# Minibinder design against a Cellulomonas ATP-binding cassette domain-containing protein

Target sequence: MLGADRLALPGGVHFLVGRNGSGKSSLLRVLAGLERPREGTVRLDGAEVSGAAAWRDYRAVSGYLHQDFAVRGRASVRAFARYGAWLRGVAADELESRTAEVLATVGLTDRAEARASRLSGGMQRRLGLAVELSNRPHVYLLDEPTSGLDFEARDAVHDVVTAALDAGAVVVVASHDDHELNRYPGATYHVLEDGRLVESVTGDGAVTVQQLLGGGR

Starting binder: MKVDKKVDKKTVEKLIKAAKENGLDVVAIEKRDGEAVVVFKTPDGYEFTAVYDEELNFYIEFQ

Predicted complex (target, then binder):
């Protein structure tokens, strides 16, 4: 569990970088409201997120794609996306159009009638992202979103992130892949060690995990 | 339909009403440490489970 007095995330891409066990996934779960912070606070737009009502309002404008996302069961891609959007608060009279929109955004329109659990892992990851973007969030919390994907599936994820950034969103990504770290000009890199945020650096690309960690490790 | 009495009655009524408005049947609602685990059934006959956080008043998980 990462502890801090304050964590402020302006618009743009924020990478969480650290060795295995450094607290990246735990920090994302805290930011998603799924775990309590050990110490410190979470802030959005200068306001502390404290208490159930504030966390509910924050979750209404956020999306969280966990590392182990996978689809089970018999649902079609369309049905999974539709009911996911409903669970994220999309109004009933918008569900059909919103479902079609998010499937197109992640490149799954031609698979809409296929069984979602039979999609490749990369396609299932994109379907999970479609569900999380259906409420048009201002905050994206992505745990290893491109891990194990081929180049085409990675590009689809990056297109979603780029669109979110163009809309002014905050995107927080846990990743340990140097290519991913360098995909977004002006990204901020937050280095975690032993559950603590030890450094934040803004770069213009050409960074590596080794460089970010090796300066004192 | 199986409904755990430990889940707040207003929450149960809200979840069932919302499901009905979207063409879903509620098969079960169970209590788990501040959460309501809801099993939905679609008109096509498939079931999915969602976890509703009673304190935060939103769904936090589904599959």
């Amino acid at each position: 569990m990462l502890g801090a007095d304050r964590l402020a995330l302006p618009g743009g891409v924020h990478f969480l970088v650290g060795r295995n066990g450094s607290g990246k996934s735990s920090l994302l779960r805290v930011l998603a409201g799924l775990e309590r912070p050990r110490e410190g606070t979470v802030r959005l737009d200068g306001a502390e997120v404290s208490g159930a009502a504030a966390w509910r309002d924050y979750r209404a404008v956020s999306g969280y794609l966990h590392q182990d996302f996978a689809v089970r069961g018999r649902a079609s891609v369309r049905a999974f996306a539709r009911y996911g959007a409903w669970l994220r608060g999309v109004a009933a009279d918008e569900l059909e159009s919103r479902t079609a929109e998010v499937l197109a955004t992640v490149g799954l329109t031609d698979r809409a009638e296929a069984r979602a659990s039979r999609l490749s892992g990369g396609m299932q990851r994109r379907l999970g992202l479609a569900v999380e973007l259906s409420n048009r969030p201002h905050v994206y919390l992505l745990d290893e979103p491109t891990s194990g994907l081929d180049f085409e599936a990675r590009d689809a994820v990056h297109d979603v992130v780029t669109a979110a950034l163009d809309a002014g969103a905050v995107v927080v990504v846990a990743s340990h892949d140097d290519h991913e770290l360098n995909r977004y000009p002006g990204a901020t890199y937050h280095v975690l060690e032993d559950g603590r945020l030890v450094e934040s650096v803004t770069g213009d690309g050409a960074v590596t995990v080794q460089q970010l960690l090796g300066g004192g490790r | 339909m199986k409904v755990d009495k430990k889940v707040d009655k207003k929450t149960v009524e809200k979840l069932i009403k919302a499901a009905k408005e979207n063409g879903l049947d509620v098969v079960a609602i169970e209590k788990r440490d501040g959460e309501a685990v809801v099993v939905f059934k679609t008109p096509d006959g498939y079931e999915f489970t969602a976890v509703y956080d009673e304190e935060l008043n939103f769904y936090i998980e589904f599959q």

All structures and binding effects here were predicted by a model, so they are plausible estimates rather than measurements.

## 1. Binder positions 56 and 62

Swapping leucine 56 to glutamine and phenylalanine 62 to leucine lowered computed binding. In the starting binder, loop residue Leu56 had touched target Ala52, and strand residue Phe62 had rested against target Phe80, Gly84, Leu87 and Val131. The candidate could not be placed reliably, leaving the cause unclear.

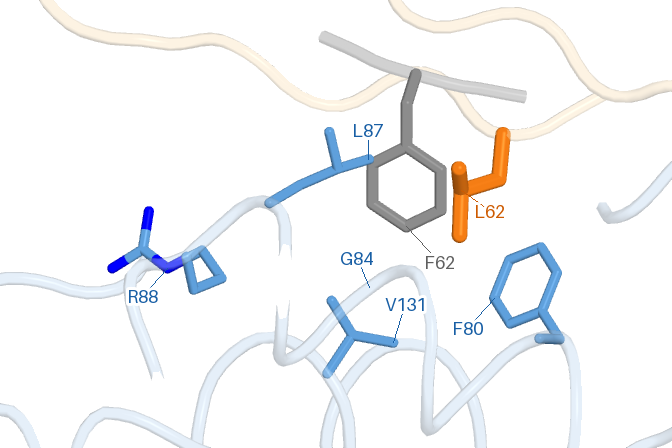
Phenylalanine 62 to leucine near target Phe80, Leu87 and Val131, with the old side chain gray, the new one orange and target residues blue. Only one of the repeated predictions is pictured each time, with dashes for its possible hydrogen bonds; only those that persist from model to model count as bonds in the text.

## 2. Binder position 22

Changing asparagine 22 to isoleucine gave a large predicted gain. Asn22, in the binder's helix, had met only target Trp86, whereas isoleucine also reached Tyr83, Ala92 and Leu95. A nonpolar side chain probably suited this hydrophobic patch better than an amide. Binder Glu21 also gained contact with target Ala92, and this became the working design.

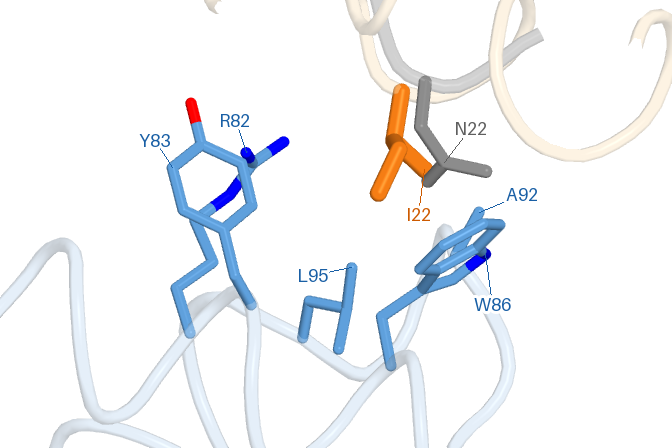
Asparagine 22 to isoleucine beside target Tyr83, Trp86, Ala92 and Leu95.

## 3. Binder positions 22 and 48

With isoleucine 22 to glutamate and phenylalanine 48 to tyrosine, the binder was far less likely to bind, by the model. No dependable pose emerged. A charge in Ile22's hydrophobic patch was plausibly costly, though altering Phe48, which had lain against target Tyr83, may have contributed.

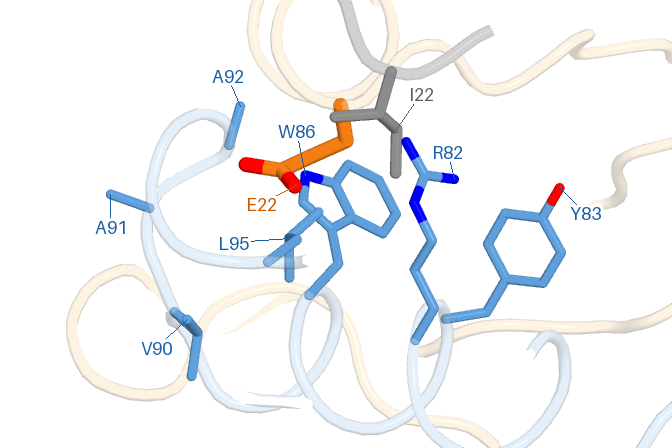
Isoleucine 22 to glutamate, overlaid on the earlier pose, near target Tyr83, Trp86 and Leu95.

## 4. Binder positions 44 and 59

Swapping aspartate 44 to glutamate and tyrosine 59 to phenylalanine was expected to enhance affinity. Asp44, in a loop, had lacked a consistent partner, while the longer glutamate hydrogen-bonded to target Tyr83. Phe59 kept its predecessor's contact with target Leu87, lost that with Arg88 and made a backbone hydrogen bond to Arg59. Either swap could have helped, and both entered the working design.

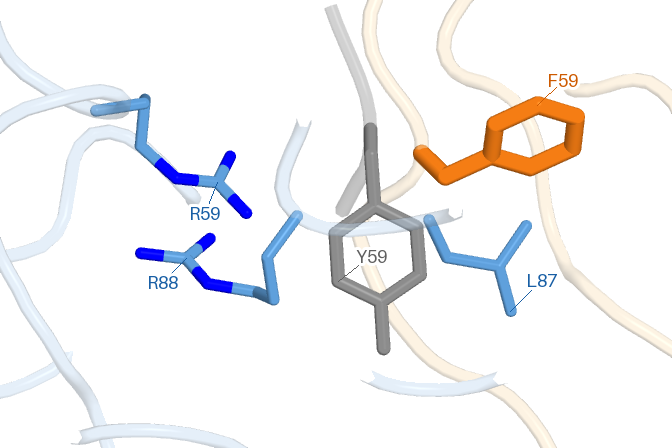
Tyrosine 59 to phenylalanine beside target Arg59, Leu87 and Arg88.

## 5. Binder positions 46 and 56

Computed binding fell sharply with tyrosine 46 to glutamate and leucine 56 to isoleucine. Tyr46 had lain along target Arg74 and Ala75, but glutamate kept only Ala75. Residue 56 moved from target Trp55 to Ala52 and Arg56. Losing the ring and reshaping the loop contact may both have mattered.

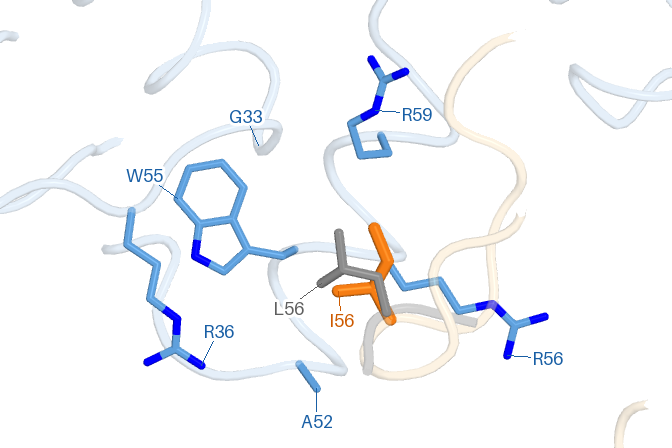
Leucine 56 to isoleucine near target Ala52, Trp55 and Arg56.

## 6. Binder position 58

Changing phenylalanine 58 to glutamine left predicted affinity about the same. The ring had contacted target Arg56, Arg59 and Arg88. Glutamine gave up Arg88 but hydrogen-bonded to Arg59 and the Arg56 backbone, perhaps offsetting the lost packing. The working design kept phenylalanine.

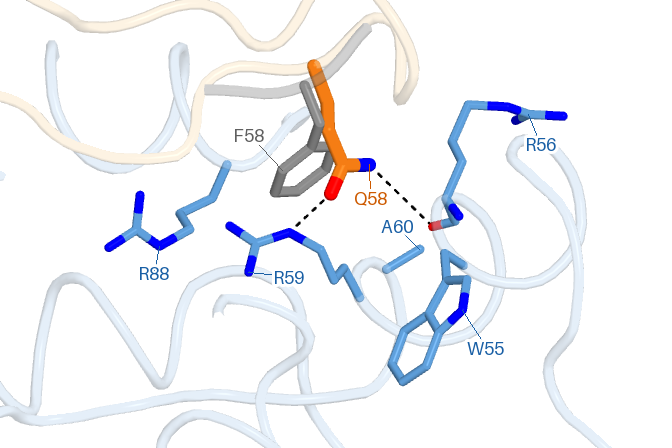
Phenylalanine 58 to glutamine among target Arg56, Arg59 and Arg88.

## 7. Binder position 22

Swapping isoleucine 22 to tryptophan was predicted to destabilize the complex severely. The model found no convincing placement, so the reason remained uncertain, but the indole may have been too bulky for the space among target Tyr83, Trp86, Ala92 and Leu95.

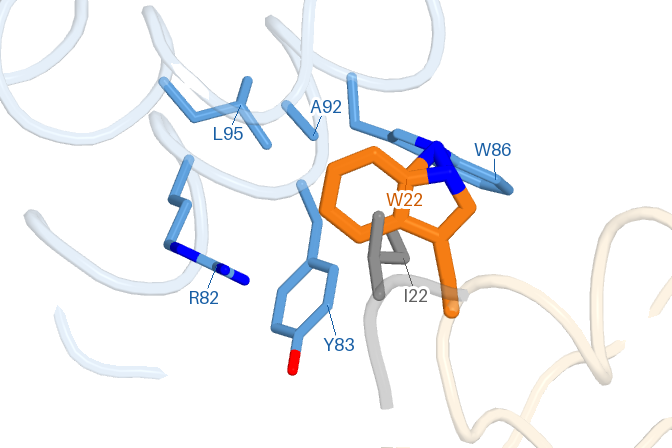
Isoleucine 22 to tryptophan near target Tyr83, Trp86, Ala92 and Leu95.

## 8. Binder position 22

Changing isoleucine 22 to leucine brought a predicted loss. Leucine touched the same target residues, yet binder Ala19, Tyr46 and Phe58 lost contact with target Trp86, Arg74 and Arg56, respectively. Since these side chains differ only in branching, shape apparently influenced how the whole binder sat.

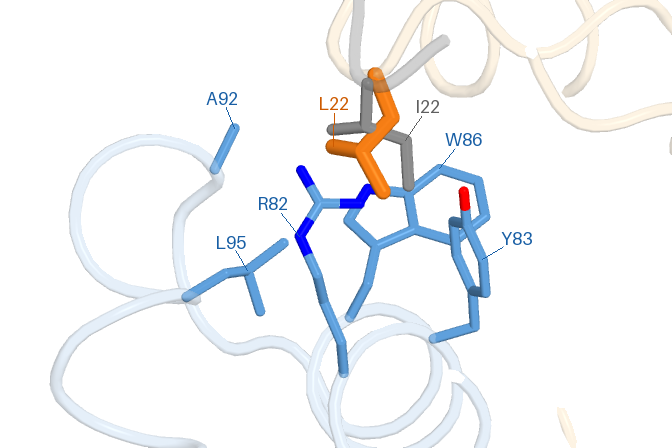
Isoleucine 22 to leucine against target Tyr83, Trp86, Ala92 and Leu95.

## 9. Binder position 46

On its own, swapping tyrosine 46 to glutamate was expected to reduce affinity. Glutamate formed a salt bridge with target Arg74 and hydrogen bonds to the backbone of Arg74 and Ala75, while binder Glu44 lost its bond to target Tyr83. Exposed polar contacts compete with water, and these seemingly could not replace the ring's packing.

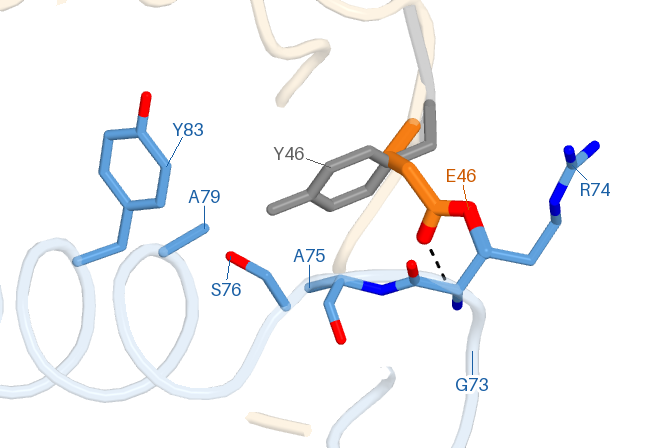
Tyrosine 46 to glutamate beside target Arg74 and Ala75.

## 10. Binder positions 18 and 48

Computed binding went down with alanine 18 to serine and phenylalanine 48 to tyrosine. Serine hydrogen-bonded to target Trp86, which alanine had only grazed, and Tyr48 stayed against target Tyr83. Binder Ile22 gained a backbone bond to target Arg82, but both it and Glu44 lost their interactions with Tyr83. Either new hydroxyl might have unsettled that area.

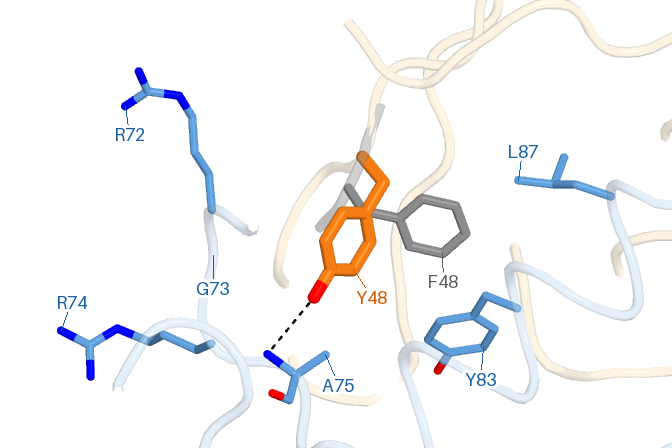
Phenylalanine 48 to tyrosine near target Ala75, Tyr83 and Leu87.

## 11. Binder positions 57 and 58

Swapping asparagine 57 to aspartate and phenylalanine 58 to tyrosine was predicted to stabilize the complex. Residue 58 traded target Arg56 for Leu34, kept Arg59 and Arg88, and added a hydrogen bond to Arg88. Binder Leu56 shifted from target Trp55 to Leu34 and Arg59. Asp57 only brushed target Arg56 and Arg59, though its charge may have complemented them. The pair joined the working design, with their separate contributions unknown.

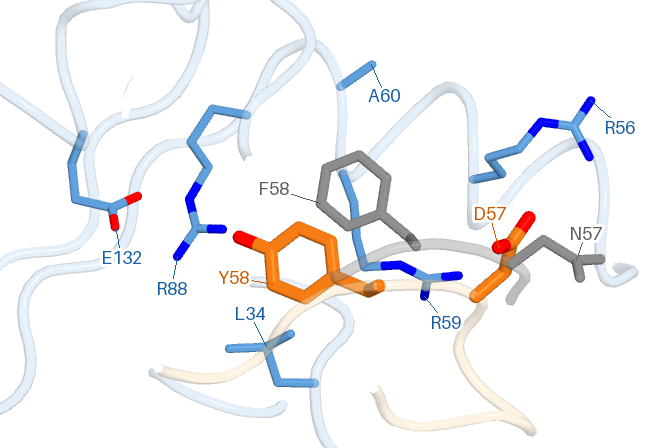
Asparagine 57 to aspartate and phenylalanine 58 to tyrosine near target Leu34, Arg56, Arg59 and Arg88.

## 12. Binder positions 48 and 58

A large predicted loss followed phenylalanine 48 to tyrosine and tyrosine 58 to phenylalanine. Residue 58 lost target Leu34 and Arg88, including the hydrogen bond, and binder Leu56 lost target Leu34 and Arg59. This suggested a role for the Tyr58 hydroxyl, although Tyr48, still against target Tyr83, could have shared the blame.

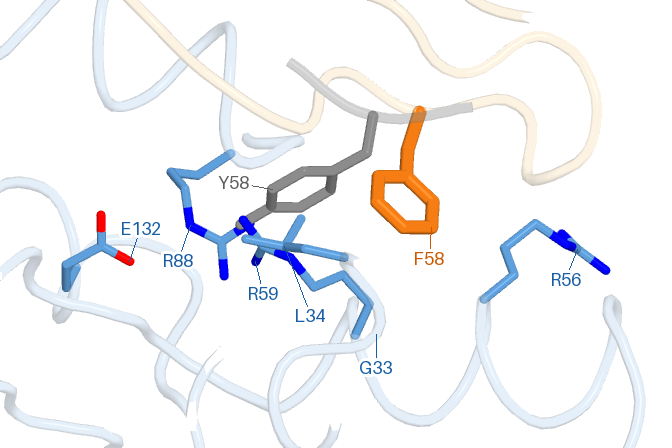
Tyrosine 58 to phenylalanine near target Leu34, Arg56, Arg59 and Arg88.

## 13. Binder positions 15 and 63

Changing leucine 15 to arginine and glutamine 63 to asparagine made binding less likely, by the model. Residue 15 only skimmed target Trp86 in either form. Unlike the loosely engaged glutamine, Asn63 nestled against target Val71 and Arg72 and hydrogen-bonded to the Ala70 and Arg72 backbone. These added contacts did not explain the decline.

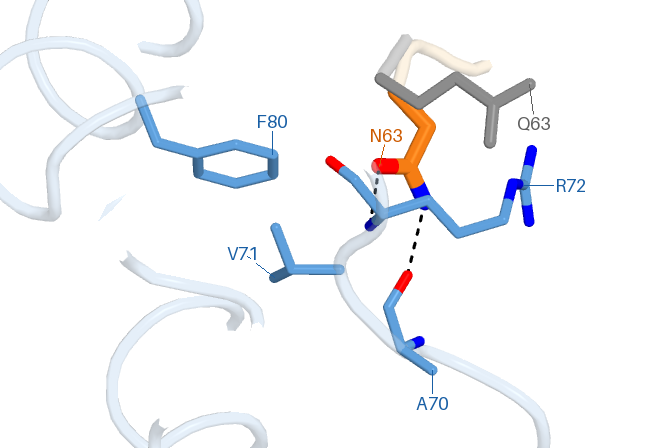
Glutamine 63 to asparagine beside target Ala70, Val71 and Arg72.

## 14. Binder positions 22 and 48

Swapping isoleucine 22 to tyrosine and phenylalanine 48 to isoleucine was expected to reduce affinity greatly. Tyr22 hydrogen-bonded to the target's Val90 backbone but lost Tyr83, which Ile48 still touched. Binder Ala19 parted from target Trp86, and binder Tyr58 from target Arg88. Bulk at position 22 may have displaced the binder, though neither swap was tested alone.

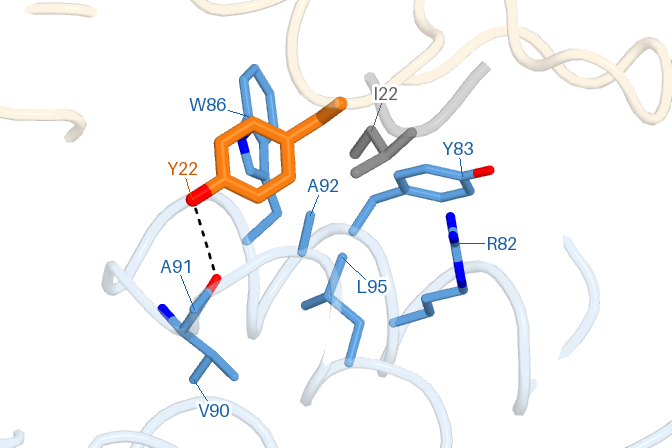
Isoleucine 22 to tyrosine near target Tyr83, Trp86, Val90 and Leu95.

## 15. Binder positions 48 and 62

Computed binding was essentially unchanged by phenylalanine 48 to leucine and phenylalanine 62 to methionine. Leu48 kept target Tyr83 and added Ala75, while Met62 kept target Phe80, Gly84 and Leu87 and exchanged Val131 for Tyr83. Binder Tyr58 lost its bond to target Arg88. These nonpolar replacements apparently covered for the rings, but neither was kept.

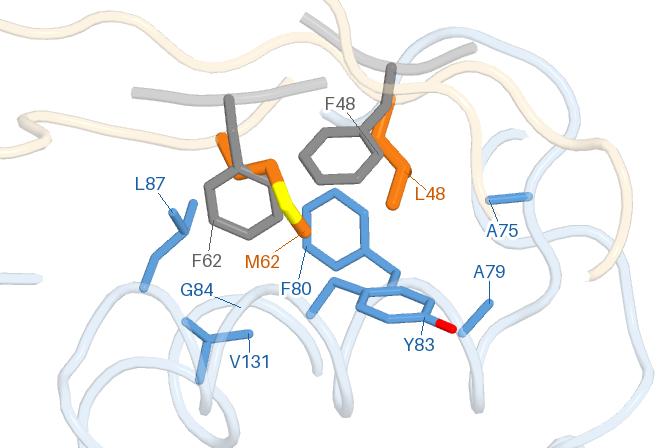
Phenylalanine 48 to leucine and phenylalanine 62 to methionine near target Phe80, Tyr83 and Leu87.

## 16. Binder position 63

Swapping glutamine 63 to glutamate made no clear difference to predicted affinity. Glutamine had only grazed target Arg72 and Phe80. Glutamate leaned on Arg72 without forming a salt bridge, probably contributing little at the chain's end, and was not adopted.

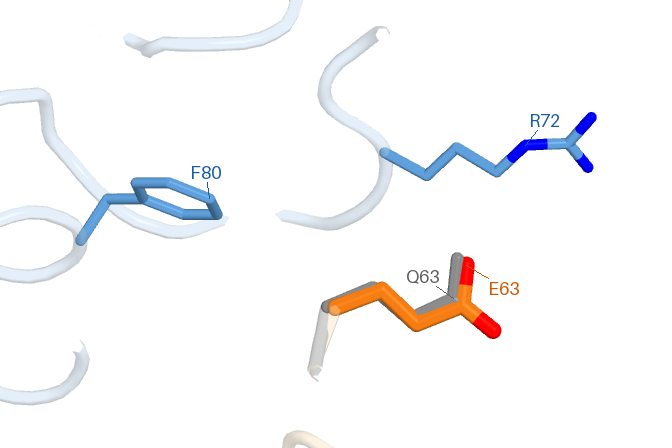
Glutamine 63 to glutamate near target Arg72 and Phe80.

## What the predictions favored

The best design was candidate 11, carrying Ile22, Glu44, Asp57, Tyr58 and Phe59. It had a confidently modelled interface and was far more likely to bind than the starting binder, by the model.

Final binder: MKVDKKVDKKTVEKLIKAAKEIGLDVVAIEKRDGEAVVVFKTPEGYEFTAVYDEELDYFIEFQ

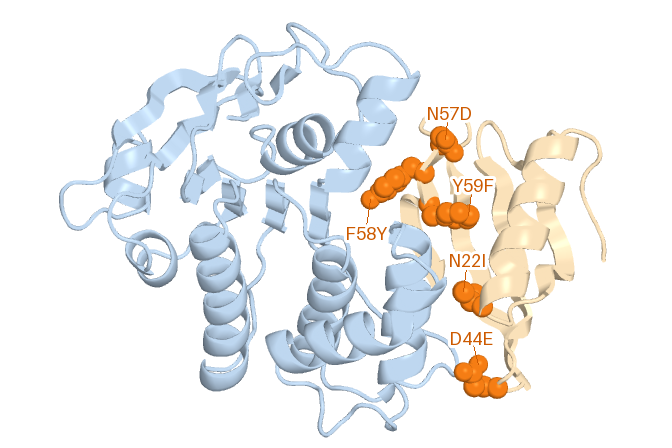
The final complex, with the target pale blue, the binder pale orange and side chains differing from the start as orange spheres.

The predictions favored nonpolar coverage of the target helix bearing Phe80, Tyr83, Trp86 and Leu87, supplied by binder Ala19, Ile22, Leu24, Phe40, Phe48, Phe59 and Phe62. Isoleucine at position 22 gave the clearest gain, outperforming both asparagine and leucine. Binder positions 48 and 62 accepted phenylalanines or a leucine and methionine pair.

Around that core, the model preferred binder Tyr46 against target Arg74 and Ala75, and binder Leu56 and Tyr58 near target Leu34 and Arg59. Hydrogen bonds from binder Glu44 to target Tyr83 and binder Tyr58 to target Arg88 accompanied predicted gains, though each arrived in a double swap.

The predictions argued against large aromatics or glutamate at binder position 22, glutamate at 46 and possibly tyrosine at 48, which was never tested alone. New polar contacts tended not to raise computed binding when existing packing was lost.